The surface this binder covers on phosphoglycolate phosphatase from Pseudobutyrivibrio is mostly helical, with exposed glutamates set around a small nonpolar patch of alanine, valine and methionine. The binder is a 76-residue miniprotein that meets it with its second and third helices and the loop between them.

Target sequence: MSKIRTDGIIFDMDGTIWDNIPVFAGSWTRAAKEMGYDVVFTPKMLMGLFGKTMTDIADASIPDSDPAKRYKTLELCEEYEMADLAVSDMDTTYPGLEDVLEDLSKRTKLYIVSNCQAGYIETYLERTGHGKYFTDFICYGDNGLGKADNIKGLVAKNNIQHPVYLGDIQGDKDACDKAGVDFIWAAYGYGDSIDSYVAKIDDISELKEIIE

Starting binder: MNEEEMFREVIRRARRRFRDNPESRRILEKLIRRWERRIREVNPNIRERMVRLARRQLELVMRVLQRQIELERRAQ

In silico complex, binder last:
């Protein structure tokens, strides 16, 4: 079996190394209830909202005729999800992740690039103690740059000669195409089809087997 | 005031503001202890980023806890 030779693996966050949808489902349900709505957000409902704009999400999920109330409710949902993530005892990392990071960090350098808000990556590192495995990281919230530009910048900054990106949705693949970086598909994540990839994994532990 | 001094000030404010709410205090003290440990462990080149996160998270959790307390009072 041919393996991928790389000096830098760049990870996405949601749907790739951890799944916070169960935490966020509770947070959104509590926020909606506080705003007076009898809505219970399930993980399946939240997965169905991926890819939608915040206005589309609010319009689809909050039963109020006033857009300002819908948008205010969603703002509270976002506030509660970050607070709950900070204090949650739930381990939301995909099973086997730490073993993968420990193993691969001995063979290559590991990075994170995400479209998340500032502080989200650091929250992951703090909650898990996985900061010791990663060399560098950056997100949209840090500098206002999209995923493709942040991948390019991180690759240049760290002098990565053979980067690969592990992500779970088509948007990740599109960013990799723009950045000229090979894409490994985390098929266990949120995406349901990807147009092309250099490898597909159905479990995070498979990453150890395909990286040289 | 540097980031570490601001973080310590938010800690003092958290302890003062929630001293009479045992559940909130327990949540906050667990978060504070975890952050104090993590800040010591991190690579020096990211330490200021992590201290800023700690302060912002503590402020956020305080705000959410205060909101929960107020909502509980209204329901009584």
């Amino acid at each position: 079996m041919s393996k991928i030779r790389t000096d830098g693996i760049i990870f996405d966050m949601d749907g790739t190394i951890w799944d916070n949808i169960p935490v966020f489902a509770g947070s959104w349900t509590r926020a909606a209830k506080e705003m007076g709505y009898d809505v219970v957000f399930t993980p399946k409902m939240l997965m169905g909202l991926f890819g939608k704009t915040m206005t589309d999400i609010a319009d689809a999920s909050i039963p109020d005729s006033d857009p300002a109330k819908r948008y205010k409710t969603l703002e509270l949902c976002e506030e509660y999800e970050m607070a709950d993530l900070a204090v949650s005892d739930m381990d939301t990392t995909y099973p086997g992740l730490e073993d993968v990071l420990e193993d691969l960090s001995k063979r290559t350098k590991l990075y994170i690039v995400s479209n998340c808000q500032a502080g989200y990556i650091e929250t992951y590192l703090e909650r898990t103690g996985h900061g010791k495995y990663f060399t560098d990281f950056i997100c949209y919230g840090d500098n206002g740059l999209g995923k493709a530009d942040n991948i390019k910048g991180l690759v240049a900054k760290n002098n990565i000669q053979h980067p690969v990106y592990l992500g779970d949705i088509q948007g990740d693949k599109d960013a990799c195409d723009k950045a000229g970086v090979d894409f490994i598909w985390a098929a266990y994540g949120y995406g349901d089809s990807i147009d092309s990839y250099v490898a597909k994994i159905d479990d995070i532990s498979e990453l150890k087997e395909i990286i040289e | 005031m540097n980031e570490e001094e601001m973080f310590r000030e938010v800690i003092r404010r958290a302890r003062r503001r929630f001293r009479d709410n045992p559940e909130s205090r327990r949540i906050l003290e667990k978060l504070i202890r975890r952050w104090e440990r993590r800040i010591r462990e991190v690579n020096p080149n990211i330490r200021e980023r992590m201290v800023r996160l700690a302060r912002r998270q503590l402020e956020l959790v305080m705000r959410v806890l205060q909101r929960q307390i107020e909502l509980e009072r209204r329901a009584q």

Every structure and outcome here is computed, and none comes from a binding experiment. Each variant is built on, and compared with, the working design, meaning the best one so far.

## E36→Q

Does it matter if E36→Q removes a negative charge from binder helix 2? Predicted affinity holds about level, so the working design stays. Neither side chain makes a lasting contact with the target, which probably explains the indifference.

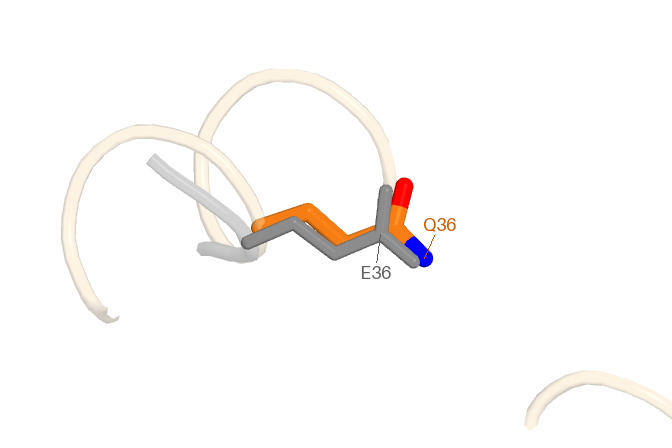
E36→Q, with the old side chain gray and the new one orange; target residues, blue in other close-ups, are too distant to appear. Dashes in these pictures mark polar contacts in a single prediction; the text follows the consensus of the predictions, so the two can differ.

## R67→E

What does R67→E, a charge reversal on helix 3, do? Predicted affinity falls sharply. The arginine forms a salt bridge with target E34, and both rests against and hydrogen-bonds to target Y80. Glutamate keeps a hydrogen bond to Y80 but puts a negative charge beside E34, probably turning attraction into repulsion.

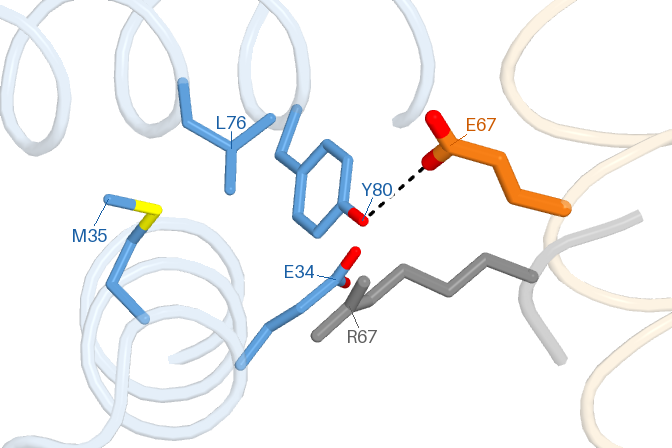
R67→E with target E34, M35, L76 and Y80.

## R38→N

How does the shorter, neutral side chain of R38→N fare on helix 2? By the score it is roughly a tie, and R38 stays. Both residues hydrogen-bond to the backbone of target E126, while packing shifts from E126 to target G129. Elsewhere, two hydrogen bonds to the target backbone appear and a salt bridge disappears. The positive charge seems dispensable here.

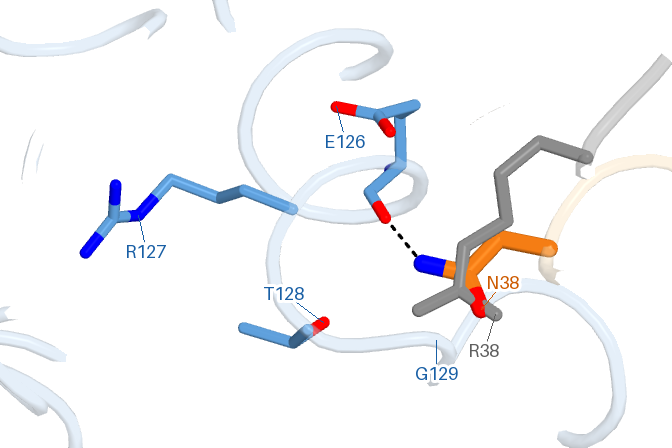
R38→N with target E126 through G129.

## M50→Y and V61→E

What happens when helix 3 takes both M50→Y and V61→E? The variant is inferior by the score. Binder M50 lies against target E122 and E126, whereas tyrosine leans on target L125. Binder V61 fits against target A83 and V87, which glutamate hardly reaches, and binder I27 also loses V87. A carboxylate facing this nonpolar patch is a plausible cost, though the pair does not isolate it.

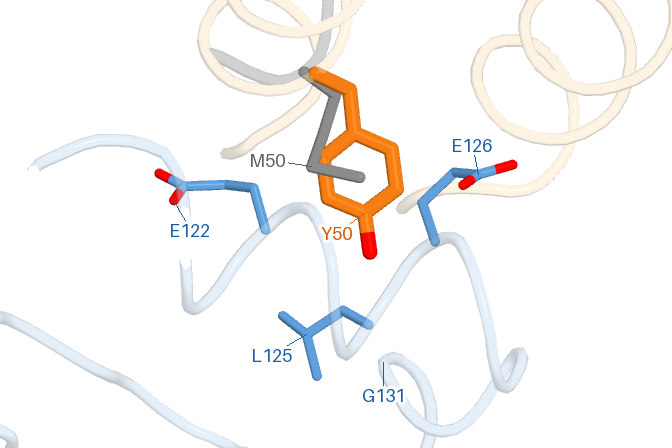
M50→Y with target E122, L125, E126 and G131.

## L60→K

Does L60→K, on helix 3, suit this acidic surface? Predicted affinity falls a long way. Leucine nestles among target E79, M82 and A83, but lysine retains only E79, and binder Q57 slips off target A86. Despite the nearby acid, this spot appears to need nonpolar bulk more than charge.

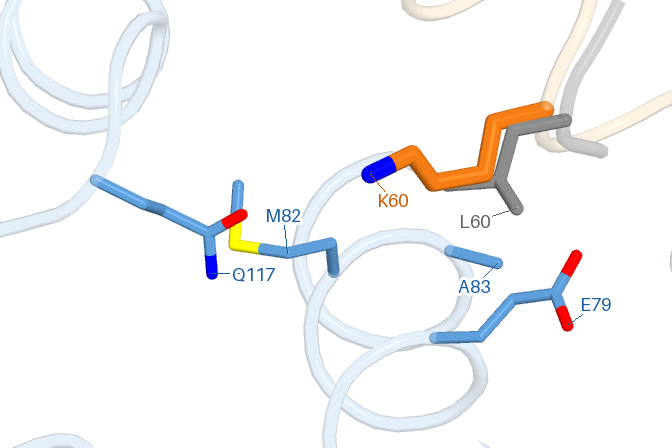
L60→K with target E79, M82, A83 and Q117.

## M50→Y and L53→G

What comes of pairing M50→Y with L53→G on helix 3? Predicted affinity rises, and both substitutions enter the working design. Tyrosine again trades methionine's contacts for target L125, this time adding a hydrogen bond to the backbone of target E126. Glycine gives up leucine's packing against target G119 and E122, only grazing the latter.

Binder W35 now meets E122, while binder R49 loses its salt bridge there and sits near the like-charged target K157. The new contacts may outweigh the losses, but neither substitution can be credited alone.

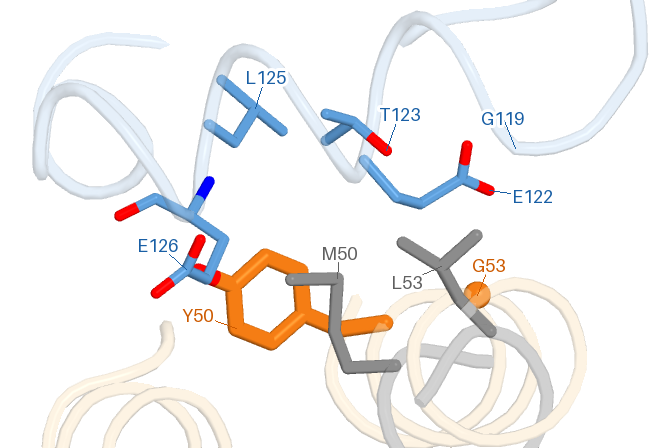
M50→Y and L53→G with target G119, E122, T123, L125 and E126.

## N45→H

Does N45→H, in the binder's connecting loop, make a difference? It is superior by the score and is carried forward. Asparagine has no stable partner and histidine merely brushes target T135, so direct contact explains little. The benefit may be indirect: binder R49 gains salt bridges to target E122 and D142 and leaves target K157, although binder I46 loses its packing and binder Y50 its hydrogen bond.

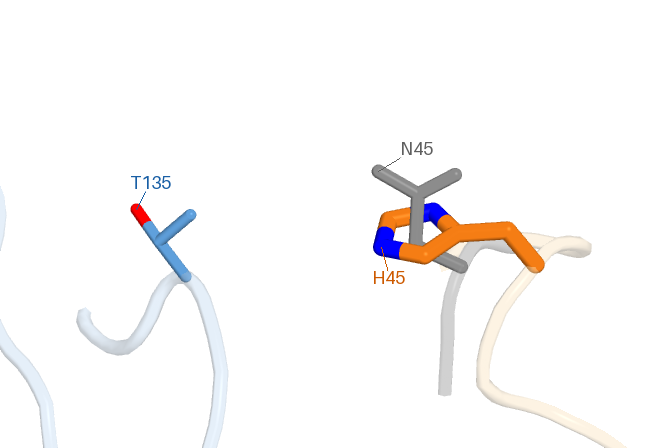
N45→H with target T135.

## R63→I

What if R63→I puts a branched, nonpolar side chain on helix 3? Predicted affinity falls. Arginine pairs with target E79, whereas the shorter, uncharged isoleucine finds no steady partner. The missing salt bridge is the likely cause, and a hydrogen bond from binder Q68 to target Y80 goes too.

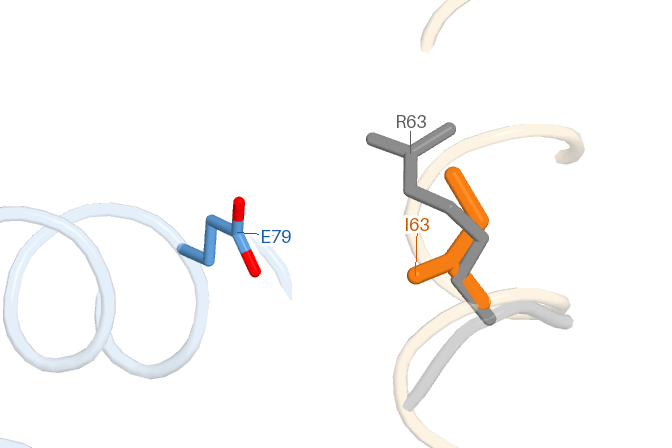
R63→I with target E79.

## R38→V

How does helix 2 respond to R38→V? This variant is far inferior by the score. Valine still touches target E126, but its side chain cannot make the hydrogen bond to that residue's backbone that arginine and asparagine both supply. That loss may be compounded by valine's modest tendency to form helices.

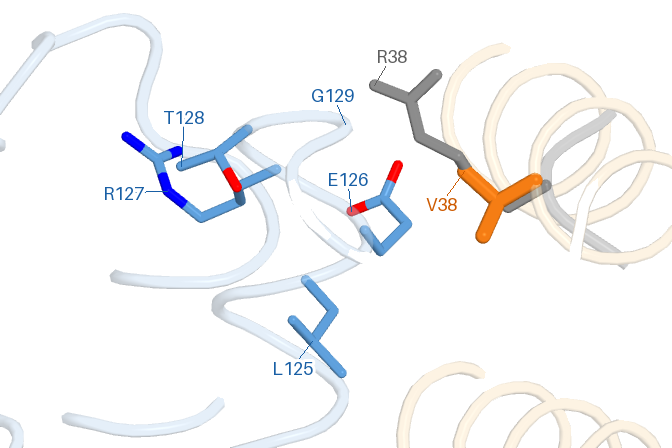
R38→V with target L125 through G129.

## G53→Q

What follows when G53→Q gives this helix 3 position a side chain again? Predicted affinity rises, and glutamine joins the working design. Where glycine scarcely meets target E122, glutamine lies against target G119 and E122 and hydrogen-bonds to target T123, a partner that binder Q57 gives up. Binder I27, R34 and I46 also gain packing. Glutamine plausibly fills the space leucine once held while offering a polar tip to the threonine hydroxyl, and it may steady the helix.

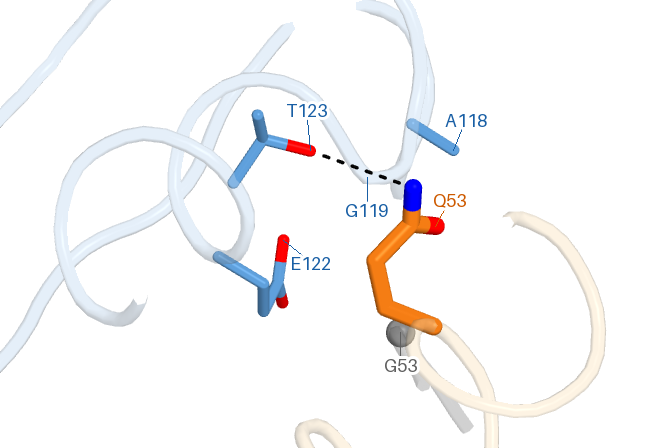
G53→Q with target A118, G119, E122 and T123.

## Q57→N

Does shortening a helix 3 amide by one carbon, Q57→N, change anything? By the score, the result is inferior. Glutamine rests on target A86; asparagine leaves it and hydrogen-bonds to target T123, while binder Q53 loses its own bond there. Binder W35 and R49 also lose packing against target E122. The hydrogen bond seems merely to change hands, at a cost in fit.

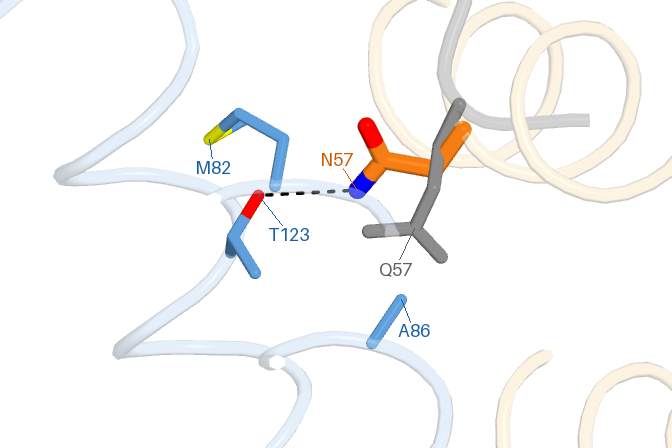
Q57→N with target M82, A86 and T123.

## R34→E

What is the effect of reversing a charge on binder helix 2 with R34→E? Predicted affinity falls steeply. Arginine spans two stretches of the target, hydrogen-bonding to the backbone of A86, forming a salt bridge with E126, and lying against E126 and the like-charged R127. Glutamate holds none of these contacts, presumably because it cannot donate that hydrogen bond and is repelled by E126.

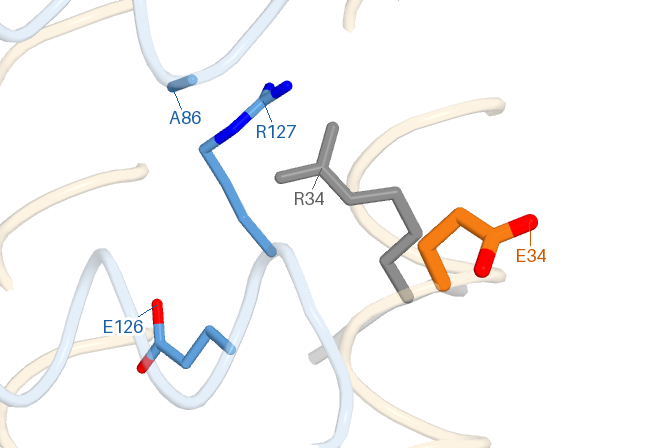
Binder R34→E with target A86, E126 and R127.

## R38→S and Q57→N

How do R38→S on helix 2 and Q57→N on helix 3 perform together? The pair is inferior by the score. Serine touches target E126 but lacks arginine's bond to its backbone. Asparagine keeps the contact with target A86 this time, yet again takes target T123 from binder Q53. Since Q57→N is unfavorable alone, serine's share is uncertain.

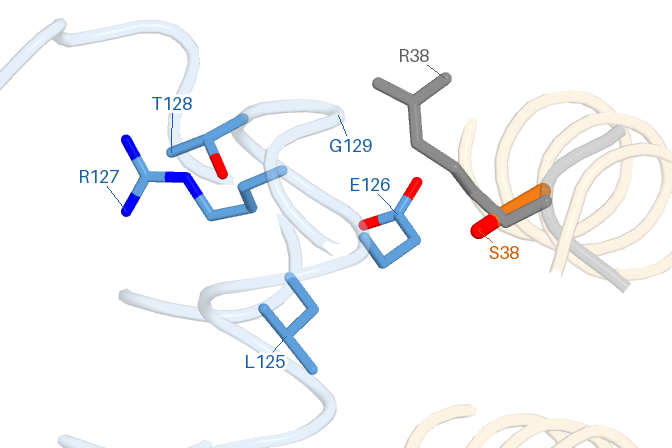
R38→S with target L125 through G129.

## R38→K

What if R38→K exchanges one positive side chain for another on helix 2? Predicted affinity falls. Lysine stays against target E126 but loses the backbone hydrogen bond and the contact with target G129. Set beside asparagine's tie on the starting design, this suggests that the bond matters more than the charge.

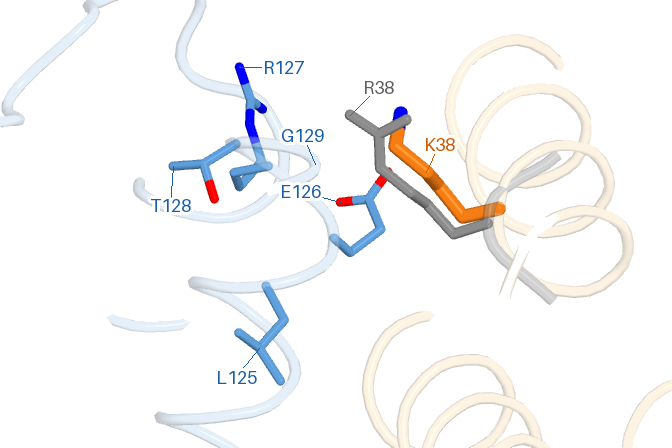
R38→K with target L125 through G129.

## N43→R and Q57→N

Where does combining N43→R in the loop with Q57→N on helix 3 lead? The variant is much inferior by the score. Binder N43 has no regular contact, while arginine hydrogen-bonds to the backbone of target K132 and F134. Binder N57 keeps target A86 but again displaces binder Q53 from target T123, and binder R49 and R67 lose some packing. These contacts do not readily explain so large a drop, and N43→R is not tested alone.

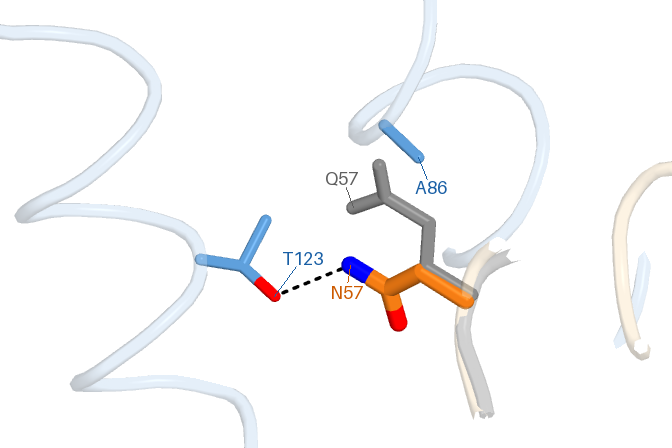
Q57→N with target A86 and T123.

## The resulting design

The best design carries N45→H, M50→Y and L53→Q, the last reached by way of glycine. Its predicted affinity is far above that of the start, and its interface is modelled with confidence.

Final binder: MNEEEMFREVIRRARRRFRDNPESRRILEKLIRRWERRIREVNPHIRERYVRQARRQLELVMRVLQRQIELERRAQ

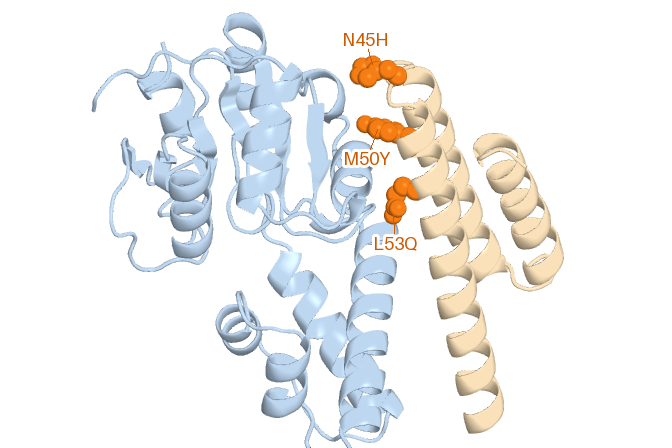
The whole final complex, with the target pale blue, the binder pale orange and side chains that differ from the start as orange spheres.

## What this target wants

The predictions favor a nonpolar core flanked by positive charges. Binder L60, V61 and V64, joined by I27 and L31, cover the target patch around M82, A83, A86 and V87. Binder arginines meet the surrounding acids: R34 pairs with target E126, R49 with target E122 and D142, R63 with target E79, and R67 with target E34. Of these positions, 34, 60, 63 and 67 are backed by single substitutions; the rest are inferred mainly from contacts.

At binder position 38, the predictions favor a side chain that hydrogen-bonds to the backbone of target E126, as arginine and asparagine do. They also prefer glutamine at 53 and 57 and histidine at 45, with tyrosine at 50 supported only as part of a pair. They argue against acids at 34 or 67, charge in the core at 60 and probably 61, giving up the salt bridge at 63, and shortening 57 to asparagine.